Designing a minibinder against SarZ

The target is the HTH-type transcriptional regulator SarZ, from Bacillota.

Target sequence: MTSNDLNQMRKEMCYLFYITSKEVVNIFNKHLKELDISFPNYIVLLYIENERPIFIKTLCDELYLDSGTISPIIKRLEKKELIERIRTADDERRVKVRLTDKGLELKKKFARVSEEVIQQFNMKTEDSIEYLQILRTFAEKNIYSKNDEVKS

Starting binder: SAMLRRILRFLKRLLEIIEKKMEKYRENGIEVPEELIKIYEQIKRVYDELDEFISGGNEGNKPKLIGILHKILAALMRAYDYFEYNPEDQ

The two are predicted to dock like this:
Amino acid sequence: MTSNDLNQMRKEMCYLFYITSKEVVNIFNKHLKELDISFPNYIVLLYIENERPIFIKTLCDELYLDSGTISPIIKRLEKKELIERIRTADDERRVKVRLTDKGLELKKKFARVSEEVIQQFNMKTEDSIEYLQILRTFAEKNIYSKNDEVKS
Amino acid sequence: SAMLRRILRFLKRLLEIIEKKMEKYRENGIEVPEELIKIYEQIKRVYDELDEFISGGNEGNKPKLIGILHKILAALMRAYDYFEYNPEDQ
């Protein structure tokens, strides 16, 4: 393997990361249009439950988002009446959110959305499992270890 | 399209490189590393899928193409990791 071959491989990987990520989001948005939400709305809603309110800070940590990115999403979801803010008597500086009944009914449709999107990729189950494993390894090496570095 | 054919040619080049490395292991009486065999098989599979997609005139089937491109990316990531830790020498 020459250094030119490795450089070409890096270029093709960068290209493929960009194109596949963009097209995955586009496909999700197409299916989410009927639900009147965007892909970022969908992703945040995945982490919010009806029975257990979650801190907005926890959402930031779980989604690898800063507060400047998540705050507009939370405001939009609240305006759509899909989530509600929970006031805590003991800690007014930390805000929790949970799904409303309307949000819970919408989220019940998410399993169908993800199934329809995955079917459009025309991937066999074994291919999907292998792909998931590679993505998990990437995240562990490049995303999760970065957070551990910040902790020290 | 020119982009798809570029990718196909690069996959073919990777297969040829790996075939030569596997041949060197066998000529020296050394067992080919299992990970290298798996990488070869994975690249061969996605090469065949892309080649068939192009030859079949399916370029308008964007969702199927996206699926094939995801598999190619996965194969390249695995191959890159292997070659980064295993320089070309034998």

The structures and binding outcomes described here are all computational predictions, not measured results.

What happens when the starting binder takes M3Y and I7Y in helix 1 and Y80F in helix 3? Its Met3 rests on target Tyr15, Ile7 grazes target Glu12 and Leu16, and Tyr80 lies against target Met9, Arg10 and Met13, hydrogen-bonding to the arginine. The calculation disfavors this variant and cannot place it reliably. Bulkier side chains in helix 1 or the missing hydroxyl at position 80 could be responsible.

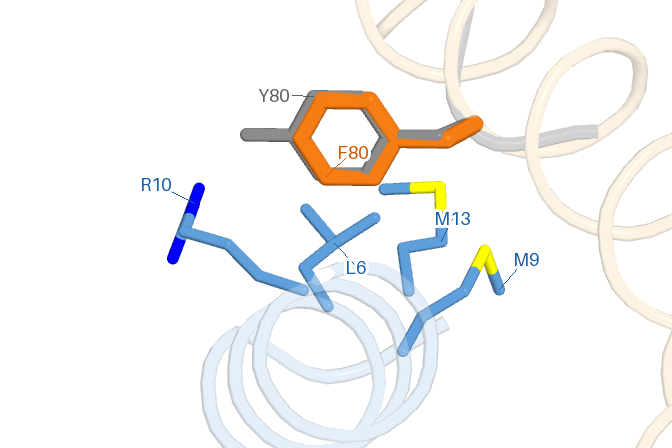
Y80F, with the old side chain gray, the new one orange, and target Leu6, Met9, Arg10 and Met13 blue. These views use one predicted model apiece and draw its polar contacts as dashes; the description keeps to bonds found in a majority of the models.

How do R6M, F10L and A79E fare? Binder Arg6 forms a salt bridge with target Glu12, Phe10 covers target Gln8, Met9 and Glu12, and Ala79 brushes target Met9. By the model, binding is far less likely, and no dependable arrangement emerges. Losing a charge pair, shrinking an aromatic contact and putting an acid near methionine may each contribute.

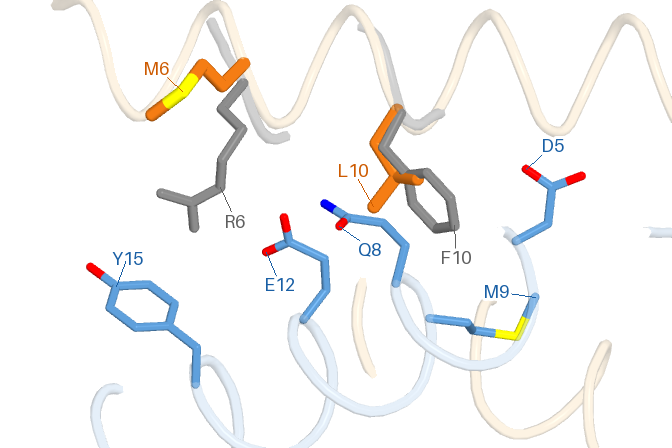
F10L and R6M, overlaid on the earlier design's pose, with target Asp5, Gln8, Met9, Glu12 and Tyr15.

What about K64Q, K71P and L76W, all in helix 3? Binder Lys64 skims target Gln120, Phe121 and Asn122, Lys71 meets target Met123 and pairs with Asp127, and Leu76 touches target Met13. The variant is disfavored, and its placement is uncertain. Proline is a natural suspect because it interrupts a helix's backbone hydrogen bonds, but it is not tested alone.

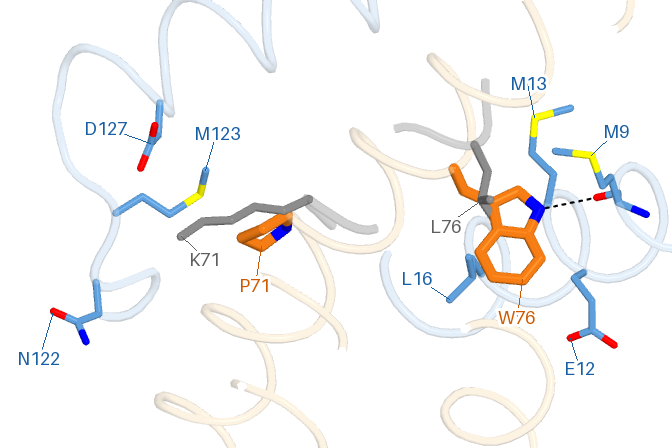
L76W and K71P with target Met9, Glu12, Met13, Leu16, Asn122, Met123 and Asp127.

What follows from K21I, L73M and A79F? Binder Leu73 sits against target Met13, Leu16 and Phe17, while Lys21 and Ala79 just reach target Met1 and Met9, respectively. The calculation strongly disfavors the combination. Without a trustworthy complex, contacts cannot explain why, though disturbed hydrophobic packing along helix 3 is plausible.

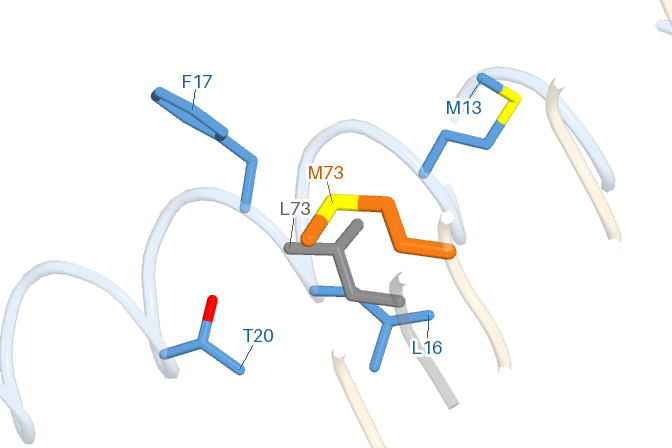
L73M with target Met13, Leu16, Phe17 and Thr20.

Does I72L matter, where the binder's isoleucine touches target Leu16? Predicted binding is about the same, so the starting design remains the running best. Leucine keeps that contact, suggesting that either branching pattern fits.

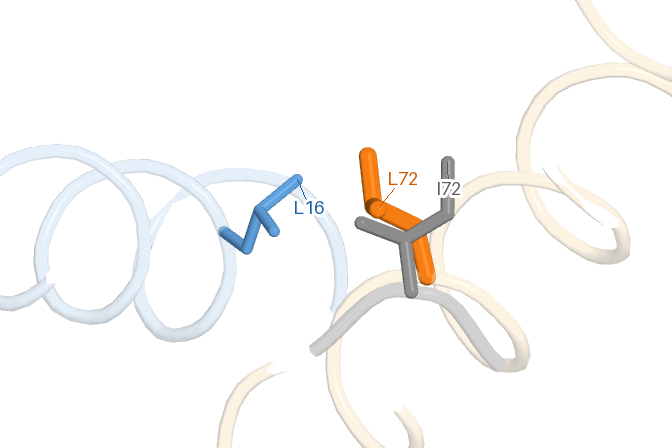
I72L beside target Leu16.

And R13N, at a helix 1 arginine that pairs with target Asp5? The model has no clear preference. Asparagine makes no lasting contact with the target, so this salt bridge appears dispensable.

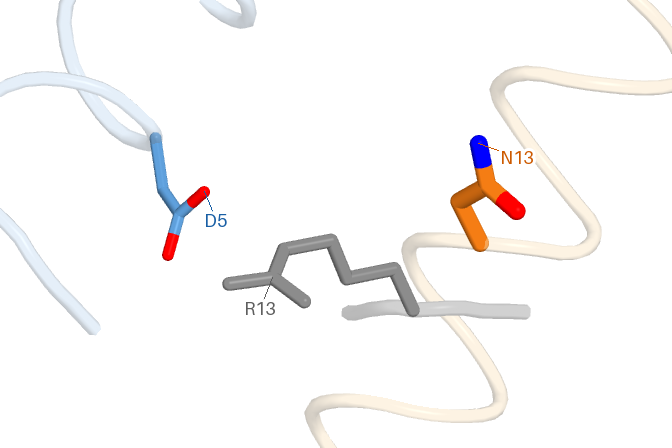
R13N beside target Asp5.

What do M22I, S55N and P63A do together? Binder Met22 and Ser55 have no steady partner on the target, while Pro63, early in helix 3, meets target Gln120. The prediction hardly moves. Alanine still reaches that glutamine, so the proline ring seems unnecessary.

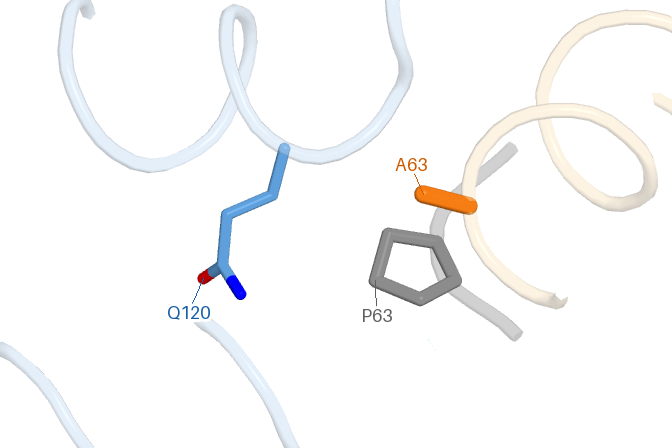
P63A beside target Gln120.

How does A74H fare, given that this helix 3 alanine lies against target Tyr131? Binding is about as likely as before, by the model. Histidine touches target Ile134 instead, perhaps an even trade.

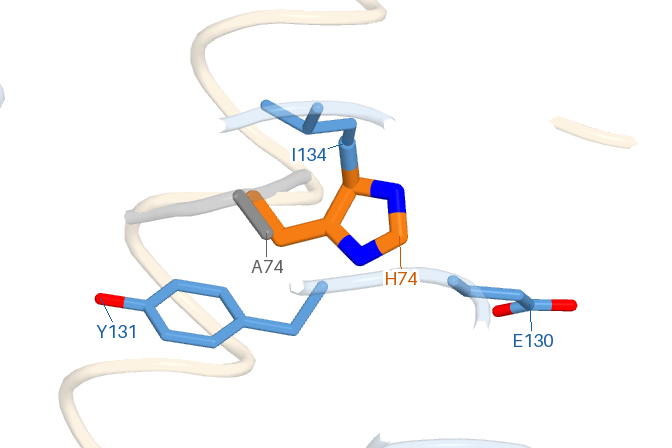
A74H with target Glu130, Tyr131 and Ile134.

What of H70I, a helical turn away, where the binder's histidine contacts target Thr20 and Tyr131? The calculation favors it, and it becomes the running best. Isoleucine keeps both partners and adds target Met123. A nonpolar side chain probably suits this largely hydrophobic patch better than a polar ring.

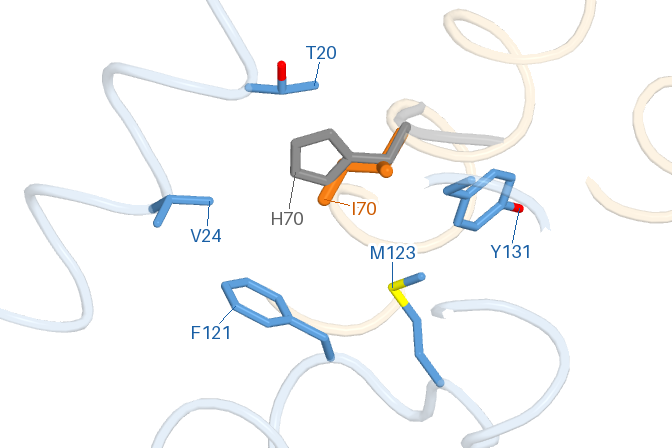
H70I with target Thr20, Val24, Phe121, Met123 and Tyr131.

With H70I carried forward, what does L69F do at a helix 3 leucine resting on target Leu16? The prediction is essentially unchanged. The ring also reaches target Ile19, but binder Arg78 loses its salt bridge to target Glu130, which may offset the added packing.

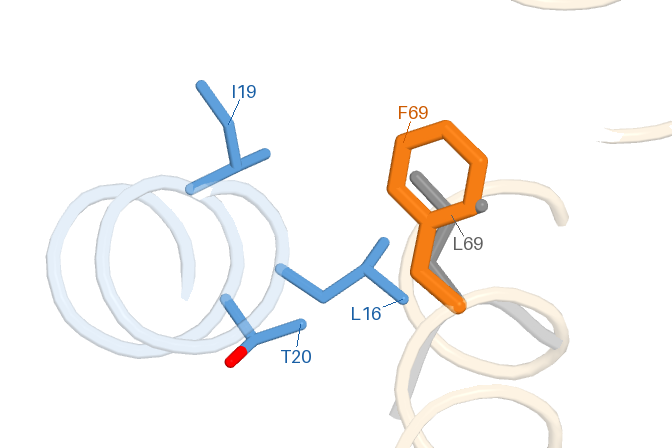
L69F with target Leu16, Ile19 and Thr20.

Where do P63I, A74K and F83L lead? The original helix 3 residues touch target Gln120, Tyr131 and Met1, respectively. This variant is far less likely to bind, by the model. Binder Ile63 adds target Phe121, Lys74 meets target Ile134 and pairs with Glu130, and Leu83 keeps target Met1. Elsewhere, binder Met77, Arg78 and Gln90 lose their respective links to target Phe138, Glu130 and Met1. Lysine may compete with the arginine, but the contacts do not clearly explain so large a drop.

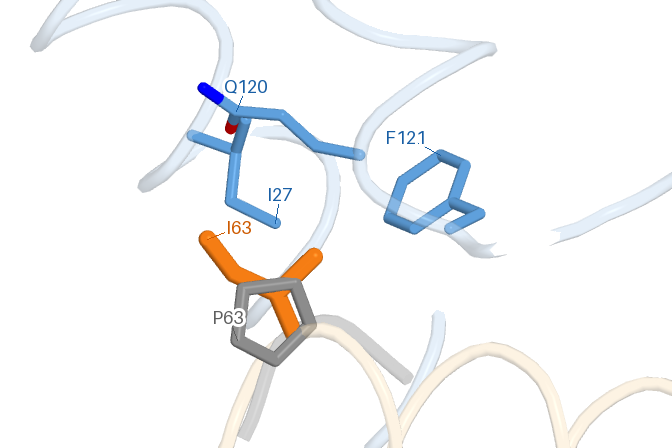
P63I with target Ile27, Gln120 and Phe121.

What should we expect of F10M, I17T and L76K? In the running best, Phe10 covers target Gln8 and Met9, Ile17 touches target Met1, and Leu76 meets target Met9 and Met13. The calculation heavily disfavors the variant and finds no convincing pose. All three substitutions alter hydrophobic contacts, and burying a charge between methionines could be especially costly.

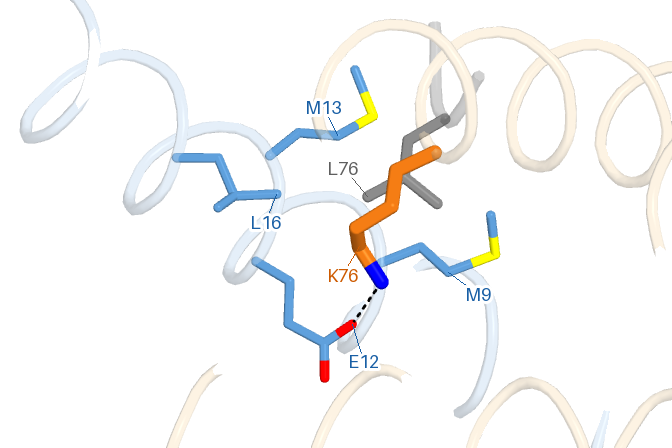
L76K with target Met9, Glu12, Met13 and Leu16.

What does Y80H do alone, at the tyrosine lying against target Met9, Arg10 and Met13? It comes out about level in the calculation and is not kept. Histidine preserves the methionine contacts and the hydrogen bond to target Arg10, so a smaller polar ring seems sufficient.

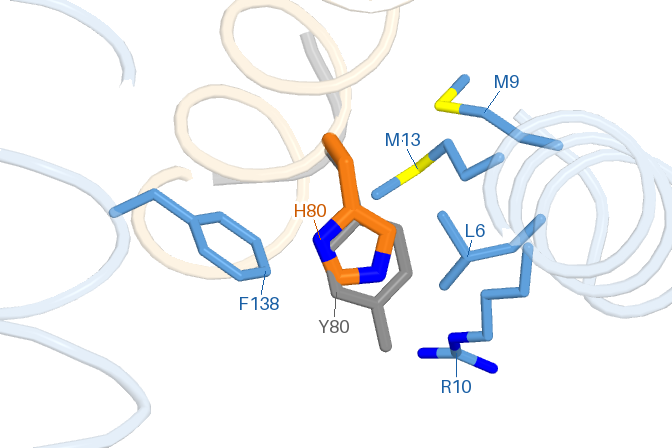
Y80H with target Leu6, Met9, Arg10, Met13 and Phe138.

How about Q42W, K71Y and L76Y? Binder Gln42, in helix 2, grazes target Glu130 and Ile134, Lys71 pairs with target Asp127, and Leu76 touches target Met9 and Met13. Modelled binding stays much the same. Yet Trp42 rests on target Glu130, Tyr71 spans target Met123, Asp127 and Tyr131, and Tyr76 adds target Glu12 and Leu16. Broader contact need not improve a prediction.

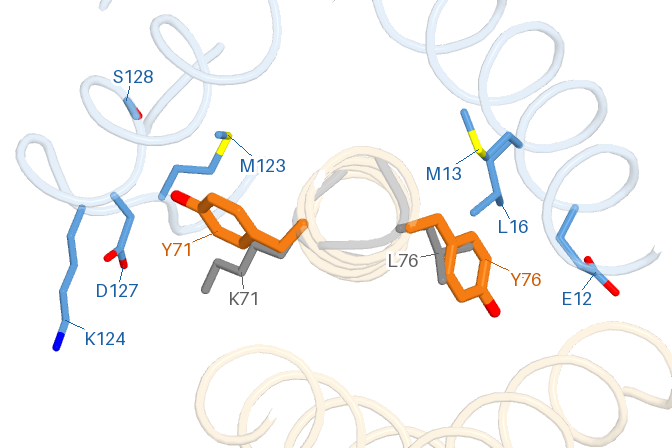
L76Y and K71Y with target Glu12, Met13, Leu16, Met123, Lys124, Asp127 and Ser128.

What if Y80H comes with Q42L and D89F? Binder Tyr80 holds target Met9, Arg10 and Met13, Gln42 only skims target Glu130 and Ile134, and the binder's loop residue Asp89 has no stable contact. The model finds binding more likely, making this the running best. Leu42 settles against target Glu130, Tyr131 and Ile134, with a backbone hydrogen bond to the tyrosine. Binder Phe89 reaches target Met1, and position 80 keeps its partners. Since Y80H alone is neutral, the new nonpolar contacts probably help, though their shares cannot be separated.

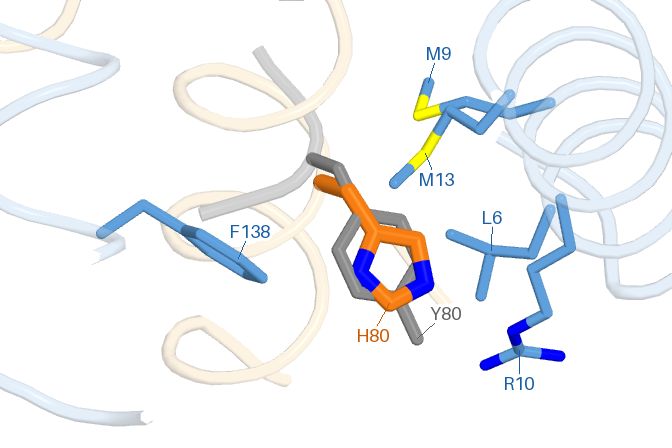
Y80H in this combination, with target Leu6, Met9, Arg10, Met13 and Phe138.

On that background, what comes of L4Q, K64R and M77I? Binder Leu4 has no steady target contact, Lys64 brushes target Gln120, Phe121 and Asn122, and Met77 lies against target Phe17, Leu135 and Phe138. The variant is favored by the calculation and becomes the running best. Binder Gln4 stays off the interface, Arg64 makes a backbone-to-backbone hydrogen bond with target Gln120, and Ile77 retains both target phenylalanines. The new bond or isoleucine's lower flexibility might help, but neither is isolated.

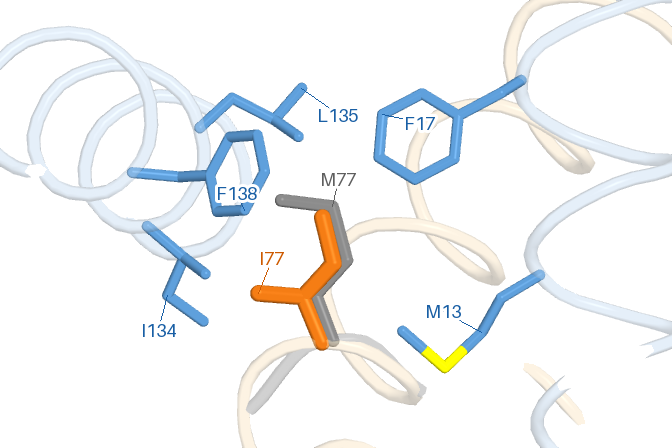
M77I with target Met13, Phe17, Ile134, Leu135 and Phe138.

What happens with R6H, L73Y and I77V? Binder Arg6 pairs with target Glu12, Leu73 contacts target Met13, Leu16 and Phe17, and Ile77 meets target Phe17 and Phe138. Binding is less likely, by the model, so the running best stands. His6 trades the salt bridge for hydrogen bonds to target Gln8 and Glu12, Tyr73 adds target Leu135, and Val77 loses target Phe17. The lost charge pair, a hydroxyl in nonpolar surroundings or valine's shorter reach could each be the cause.

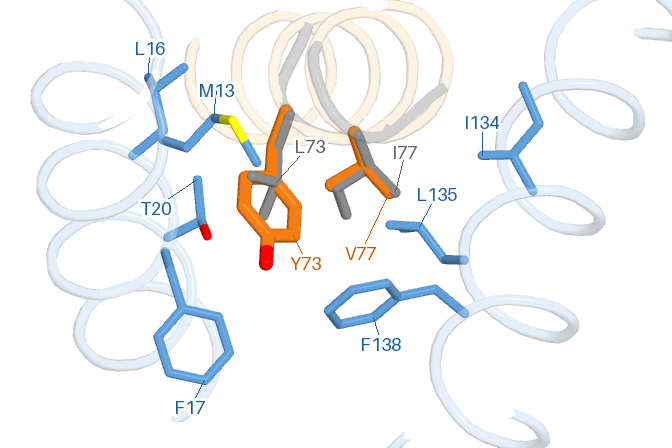
L73Y and I77V with target Met13, Leu16, Phe17, Thr20, Ile134, Leu135 and Phe138.

The overall best carries L4Q, Q42L, K64R, H70I, M77I, Y80H and D89F. By the model, it is far more likely to bind than the start, and its interface is predicted with confidence.

Final binder: SAMQRRILRFLKRLLEIIEKKMEKYRENGIEVPEELIKIYELIKRVYDELDEFISGGNEGNKPRLIGILIKILAALIRAHDYFEYNPEFQ

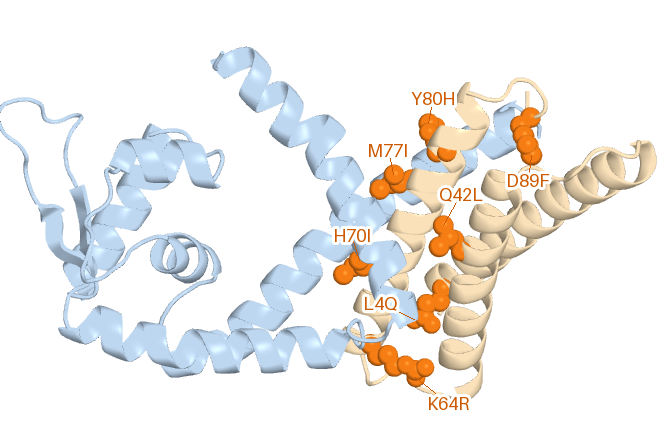
The final complex, with the target pale blue, the binder pale orange and the substituted side chains as orange spheres.

What, then, does SarZ want from a binder? The predictions favor a hydrophobic face on helix 3. Binder Leu69, Ile72, Leu73, Leu76 and Ile77 cover target Met13, Leu16, Phe17 and Phe138, while binder Ile66 and Ile70 reach target Phe121 and Met123. Isoleucine over histidine at position 70 is the only gain traced to a single substitution. Nearby, binder Ala74 and helix 2's Leu42 offer nonpolar surfaces to target Tyr131 and Ile134.

Around this core, the favored designs keep aromatic Phe10 against target Met9, Ile17 against target Met1, positive Arg6 opposite target Glu12, and a hydrogen-bonding ring at position 80 for target Arg10. The calculations argue against proline in the middle of helix 3, new charges at binder positions 74, 76 and 79, and replacing binder Arg6, Phe10 or Leu73, although each of these warnings rests on substitutions made in combination.